Designing a minibinder against a HigA family antidote protein

The target is a bacterial addiction module antidote protein of the HigA family, possibly a single domain of it: MKTRDRRPTSVGEMLKEEFLLPLGLTQREFAEHLGLEVKAINRLVNNKTSISPIMALKIASALGTTPEFWMNLQIANDLWELKNSDIELPRPISA

The starting design is an 85-residue minibinder: MSIEEKFNEFLSAQKSKFREFLKEKEKEGSLAAKVKVYAFLASMLFDLEQFVDENAKNPEEADYYYEKTEEAREELKTEIKKAFQ

Backbone model:
Amino acid sequence: MKTRDRRPTSVGEMLKEEFLLPLGLTQREFAEHLGLEVKAINRLVNNKTSISPIMALKIASALGTTPEFWMNLQIANDLWELKNSDIELPRPISA
Amino acid sequence: MSIEEKFNEFLSAQKSKFREFLKEKEKEGSLAAKVKVYAFLASMLFDLEQFVDENAKNPEEADYYYEKTEEAREELKTEIKKAFQ
């Protein structure tokens, strides 16, 4: 198991706390810039939906990140959730 | 090298690159420049957390370096705010 007890920063937290708030952008303003409904951004910020590759591309273009930055955040959160669940994992084939 | 030496070296190098970038973007002074600075910081912090996840031997050691990462985040955010006043 990983040594990490603390949940990694979520995509929603990252977008809200590290970009929108410090930049003084509302969710509505950001959604309008992306050509999206505010509901789509709100669901992402509140961790109600996973980020898709197309959404990662749009957000990355707007904010000057790589799309991989957003996808890697999602992967880290998803893996943390599973590793901190009751999931049973298969044994290694070569071991 | 110890995890402490590796972390401090990585953090120091990243702070140096960040500060050079901030200095350049401060001259531009635009919203676009400010966005790029926050993007740089976010990427740097993710890389530091990844380093901690890959190198810490236990949760207590990891928490120590997450705390150091948070200290750096606050420090650099203050520098951004000062630069774009």

All structures and binding effects here are model predictions, so experiments might show something different.

The first mutant of the binder is Glu49Lys + Asp53Glu + Tyr66Leu. Glu49 and Asp53, on helix 2, form salt bridges with target Arg4, while Tyr66, on helix 3, lies against that arginine and hydrogen-bonds to it. The mutant scores far below the starting design, which remains the baseline. Lys49 only grazes target Thr9, Glu53 has no lasting partner, Leu66 rests against target Arg6, and binder Pro59 leaves target Asp5. Dismantling the acidic and aromatic cradle around Arg4 is the likely cost, though it cannot be assigned to one change.

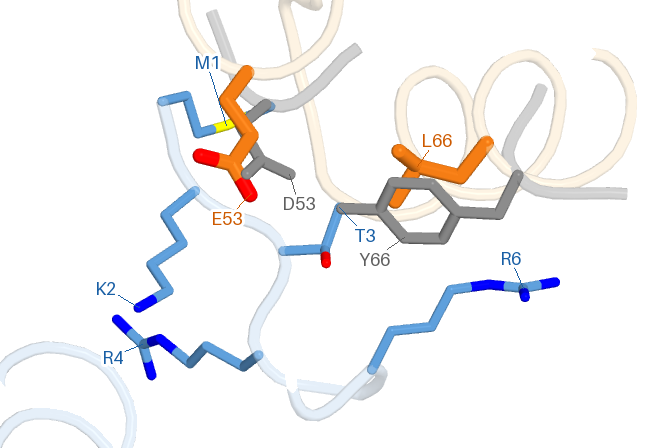
Tyr66Leu and Asp53Glu near target Thr3, Arg4 and Arg6, with old side chains in gray, new ones in orange and target residues in blue. Each close-up shows one of several predicted models, with close polar atoms joined by dashes; the text follows the consensus of the predictions, so the two can differ.

Asp53Glu alone lengthens the acid that pairs with target Arg4. Predicted binding is about the same, and the baseline stays. Glu53 keeps the salt bridge, and binder Glu49 adds a hydrogen bond to target Thr9. Either acid seems to fit, so this change by itself does not account for the previous loss.

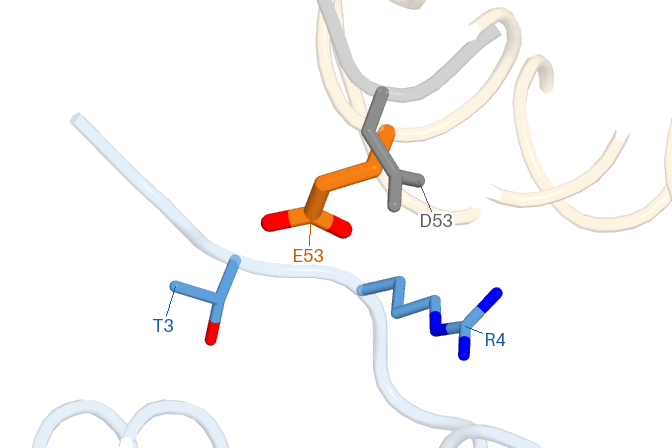
Asp53Glu beside target Thr3 and Arg4.

Glu67Asp + Arg73His alters helix 3, where Glu67 has no stable contact and Arg73 lies against target Glu18 in a salt bridge. The pair is predicted to boost binding and becomes the baseline. Asp67 forms a salt bridge with target Arg6, His73 hydrogen-bonds to Glu18, and binder Tyr38 gains contact with target Phe19. The shorter acid may be better placed for Arg6, although either change could be responsible.

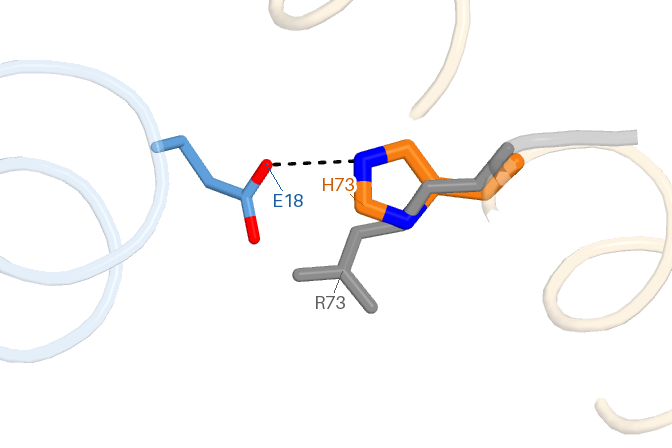
Arg73His beside target Glu18.

Asp67Tyr replaces the binder's new partner for target Arg6 with an aromatic ring. It is expected to hurt and is not kept. Tyr67 finds no lasting contact, binder Asp63 loses its own salt bridge to Arg6, and binder Tyr38 leaves target Phe19. Binder Glu70 picks up Arg6, but apparently does not make up for the disruption.

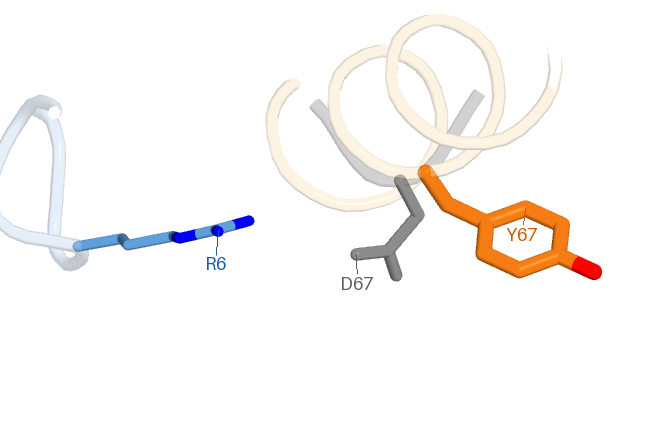
Asp67Tyr beside target Arg6.

Next comes Ala56Val + Lys57Glu + Lys77Trp. In a binder loop, Ala56 makes a backbone hydrogen bond to target Lys2 and Lys57 brushes the same residue, while Lys77 on helix 3 pairs with target Glu18. This is a much poorer predicted binder, so the baseline holds. Both loop positions lose the target, Trp77 settles against target Pro22, and binder Ala39 gains contact with target Thr65. The loop changes may be the costly ones, but the bulky tryptophan cannot be ruled out.

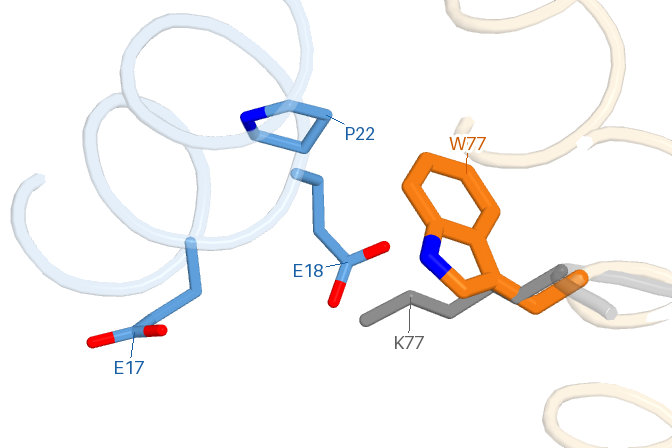
Lys77Trp near target Glu17, Glu18 and Pro22.

Thr78Ser trims a helix 3 residue that makes no consistent contact with the target. It scores level with the baseline and is left out. Ser78 also stays clear of the target, so the missing methyl group probably matters little.

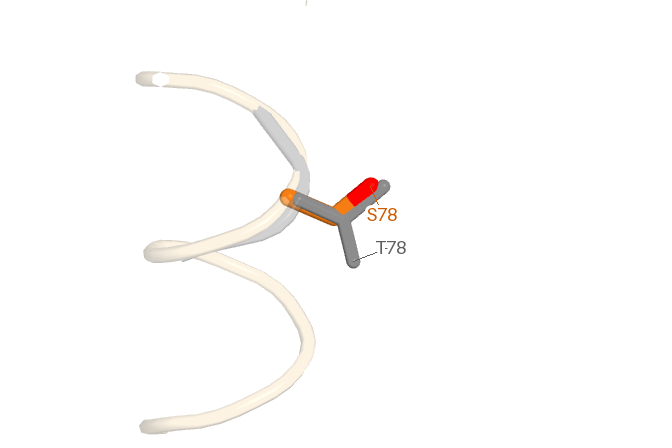
Thr78Ser, with no target residue close enough to be drawn.

Tyr38Arg + Asp53Ser changes helix 2, where Tyr38 covers target Phe19, Pro22 and Leu23 and Asp53 pairs with target Arg4. The combination is predicted to diminish binding and is dropped. Arg38 touches the same residues as the tyrosine, but Ser53 has no partner. Binder Tyr66 also loses its hydrogen bond to Arg4, and binder Pro59 leaves target Asp5. The damage seems to center on the target's N-terminal segment.

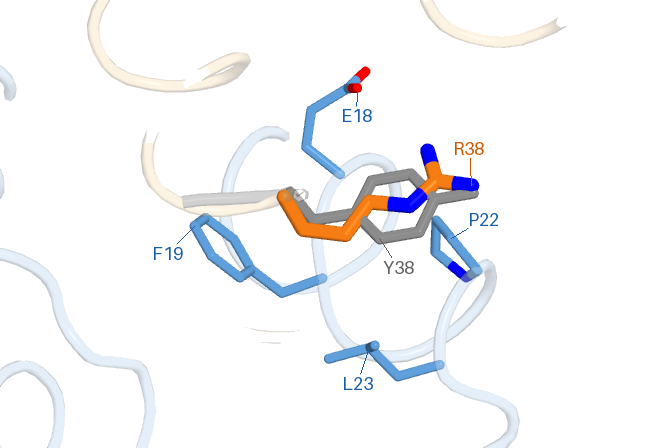
Tyr38Arg near target Glu18, Phe19, Pro22 and Leu23.

In Ala39Val + Asp67Leu, the original alanine on helix 2 lightly touches target Phe19, Leu63, Gly64 and Thr65, and the aspartate pairs with target Arg6. The mutant scores far below the baseline and is discarded. No reliable binding arrangement emerges, so there are no new contacts to read. A branched valine may crowd the space that alanine occupies, while leucine cannot supply a salt bridge.

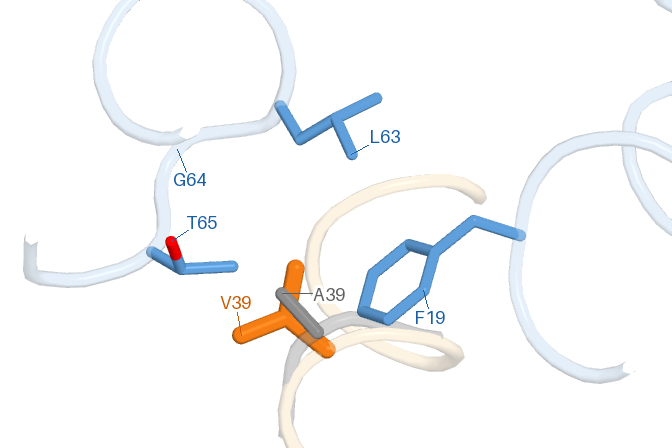
Ala39Val near target Phe19, Leu63, Gly64 and Thr65.

Val35Trp + Tyr38Trp enlarges neighbors on the binder's helix 2. Val35 sits against target Leu23 and Leu63, and Tyr38 against Phe19, Pro22 and Leu23. The changes are expected to hurt badly, and neither is retained. The complex can no longer be modelled with confidence. Plausibly the indole rings are too large to share this patch, hydrophobic though it is.

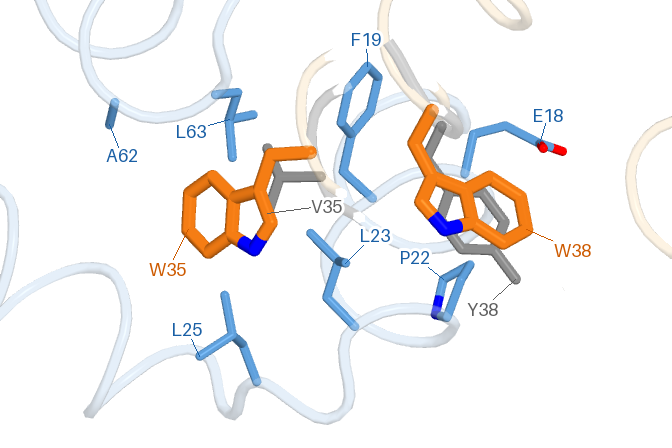
Val35Trp and Tyr38Trp near target Phe19, Pro22, Leu23 and Leu63.

Lys34Gly + Val35Leu alters the same stretch, where both binder residues touch target Leu23 and Val35 also meets Leu63. Predicted binding is greatly diminished, leaving the baseline in place. The binder's position on the target is again uncertain. Glycine removes a side chain and tends to destabilize helices, and leucine may overfill the valine's space, so either could be at fault.

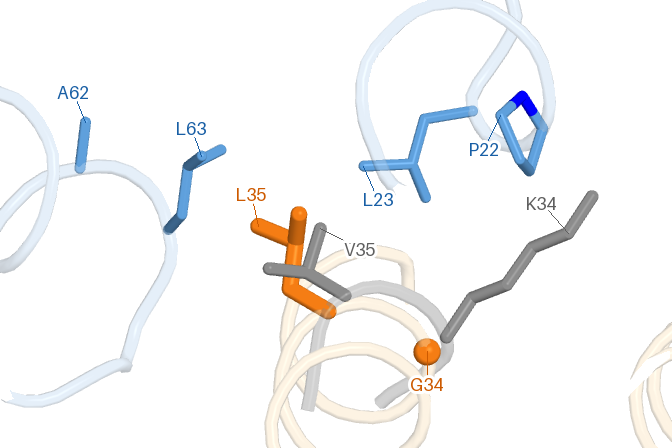
Lys34Gly and Val35Leu near target Pro22, Leu23, Ala62 and Leu63.

Ser43Glu lengthens a helix 2 residue that only skims target Phe69. It is a better predicted binder and becomes the baseline. Glu43 lies against target Thr65 and Phe69 and hydrogen-bonds to the backbone of Thr66. Glutamate probably suits the site because its methylene groups provide contact surface while its carboxylate reaches a backbone amide too distant for serine.

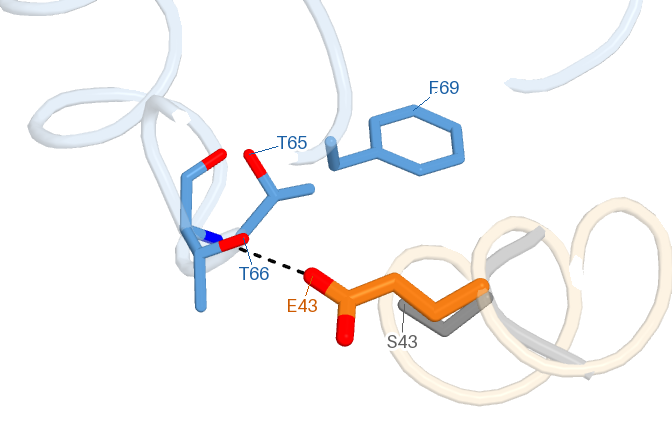
Ser43Glu beside target Thr65, Thr66 and Phe69.

Glu24Lys + Tyr38Arg combines a helix 1 position that does not engage the target with the tyrosine now resting on target Pro22 and Leu23. Predicted binding hardly moves, and the baseline is unchanged. Lys24 stays out of contact, and Arg38 covers target Phe19, Pro22 and Leu23. Binder Lys34 loses Leu23, and binder Lys77 loses its bridge to target Glu18. Arginine's long aliphatic stem can apparently stand in for the ring, which suggests that Asp53Ser caused the earlier decline.

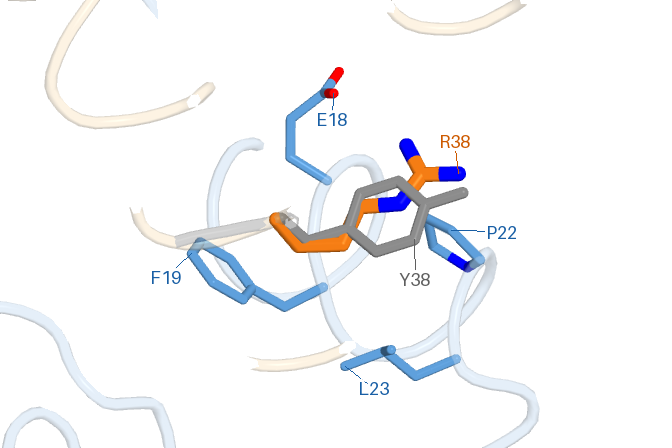
Tyr38Arg beside target Glu18, Phe19, Pro22 and Leu23.

The next mutant is Leu31Phe + Lys34Glu + Thr69Leu. On helix 2, Leu31 grazes target Leu23 and Lys34 leans on it, while Thr69 on helix 3 has no stable contact. Together they are expected to help, and all three enter the baseline. Phe31 spans target Leu23 and Leu25, Glu34 still touches Leu23, and Leu69 remains off the interface. Binder Glu43 adds a hydrogen bond to target Thr66, and binder Glu49 regains its salt bridge with target Arg4. Wider hydrophobic coverage by the phenyl ring is a plausible reason, but it is not tested alone.

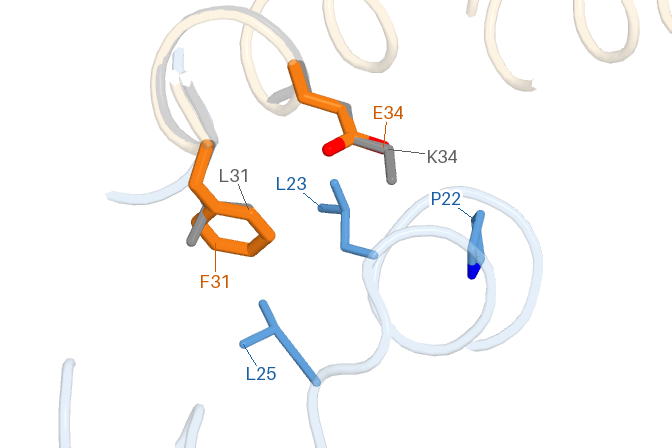
Leu31Phe and Lys34Glu near target Pro22, Leu23 and Leu25.

Glu49Gln + Asp53Tyr removes the helix 2 acids that bridge to target Arg4. The mutant scores about even with the baseline and is not adopted. Gln49 has no lasting partner, but Tyr53 lies against Arg4 and hydrogen-bonds to target Lys83. These contacts may offset the lost charge pairs, as an aromatic ring can hold an arginine in a way that serine cannot.

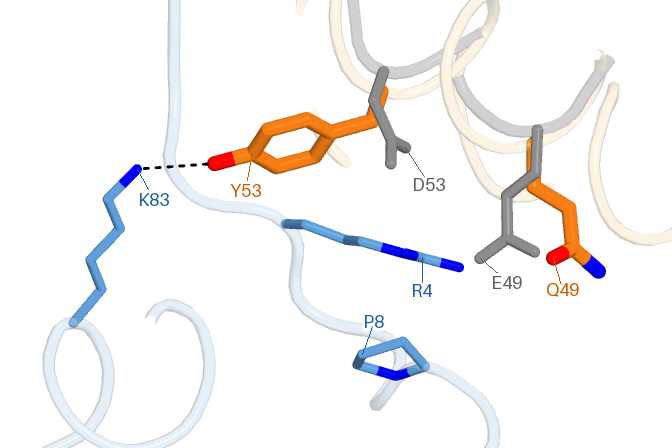
Glu49Gln and Asp53Tyr near target Arg4, Pro8 and Lys83.

Asp67Glu + Lys77Ala alters the helix 3 residues that form salt bridges with target Arg6 and Glu18, respectively. Little effect on binding is predicted, and the baseline stands. Neither new residue holds the target, but binder Glu70 takes up Arg6 and binder Asp53 gains a backbone hydrogen bond with target Thr3. Nearby acids seem able to cover for position 67 here, and the Lys77 bridge looks dispensable.

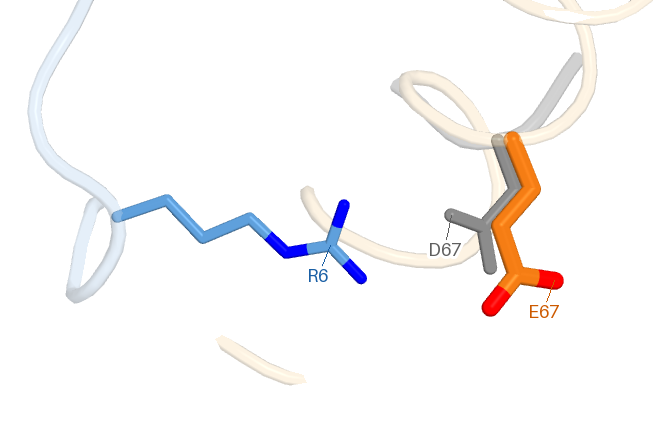
Asp67Glu beside target Arg6.

In Phe46Arg + Glu49Ala + Asp67Leu, the binder's phenylalanine on helix 2 lies against target Phe69, Asn72 and Leu73, and its acids pair with target Arg4 and Arg6. The result is a far poorer predicted binder, which is set aside. Arg46 keeps only Phe69, and Ala49 and Leu67 lose their partners. Binder Tyr66 leaves Arg6, while binder Ala39 gains contact with target Gly64. Placing a charge on a largely hydrophobic patch is probably costly, and the missing salt bridges may compound it.

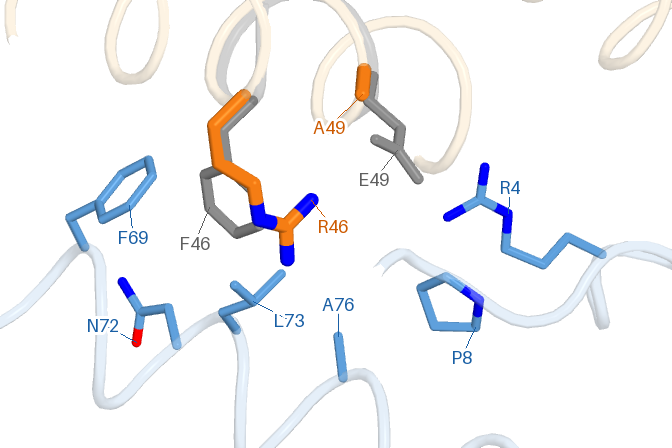
Phe46Arg and Glu49Ala near target Arg4, Pro8, Phe69, Asn72 and Leu73.

Phe31Glu + Glu43Thr revisits the binder residue covering target Leu23 and Leu25, along with the one that touches target Thr65 and Phe69 and hydrogen-bonds to Thr66. It is expected to hurt and is not carried forward. Glu31 makes no lasting contact, and Thr43 merely brushes Phe69, much as serine did. An acid is probably a poor match for the leucines, and threonine appears too short to reach Thr66.

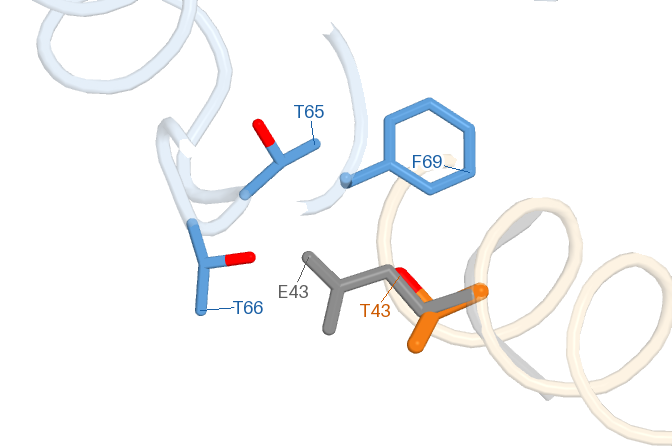
Glu43Thr beside target Thr65, Thr66 and Phe69.

Lys77Tyr puts a ring in place of the helix 3 lysine that pairs with target Glu18. It scores on a par with the baseline, which is retained. Tyr77 rests on target Pro22, binder Lys81 hydrogen-bonds to that proline's backbone, and binder Glu70 pairs with target Arg6. Position 77 appears tolerant, adding to the suspicion that the loop changes drove the loss seen with Lys77Trp.

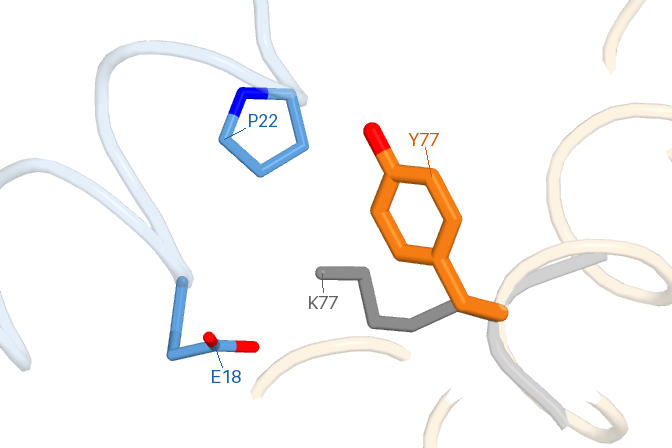
Lys77Tyr beside target Glu18 and Pro22.

The best design overall carries Leu31Phe + Lys34Glu + Ser43Glu + Glu67Asp + Thr69Leu + Arg73His. It is a far better predicted binder than the start, with a confidently modelled interface. Its sequence is: MSIEEKFNEFLSAQKSKFREFLKEKEKEGSFAAEVKVYAFLAEMLFDLEQFVDENAKNPEEADYYYDKLEEAHEELKTEIKKAFQ

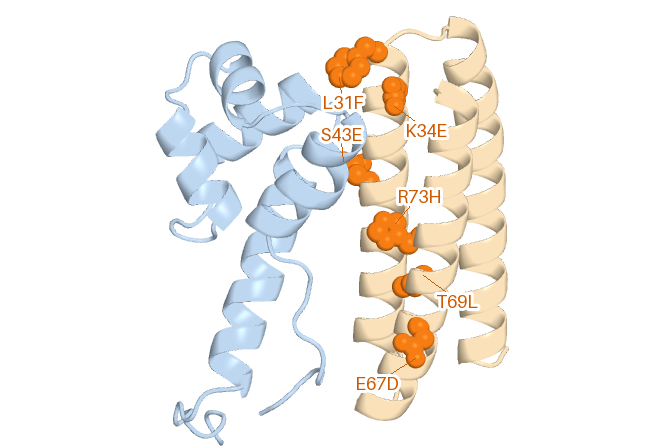
The whole final complex, with the target in pale blue, the binder in pale orange and the side chains that differ from the start as orange spheres.

The predictions favor a binder whose helix 2 fits closely over the target's hydrophobic Phe19, Pro22, Leu23, Leu25, Leu63, Phe69 and Leu73. On the binder, that means phenylalanine at 31 and 46, compact Val35, Ala39 and Ala42, and tyrosine or arginine at 38. Glutamate at 43, which reaches target Thr66, is the only predicted gain traced to a single change.

They also favor holding the target's N-terminal arginines. Binder Glu49, Asp53 and Tyr66 surround Arg4, with glutamate or tyrosine also workable at 53, while binder Asp63 and Asp67 pair with Arg6. Binder His73 offers a hydrogen bond to target Glu18, and positions 77 and 78 allow some freedom.

Though the evidence comes mostly from combined changes, the predictions argue against extra bulk at binder positions 35 and 39, glycine at 34, charges at 31 or 46, and substitutions in the loop at 56 and 57. They also disfavor tyrosine or leucine at 67, and stripping Arg4 of its partners without supplying a replacement.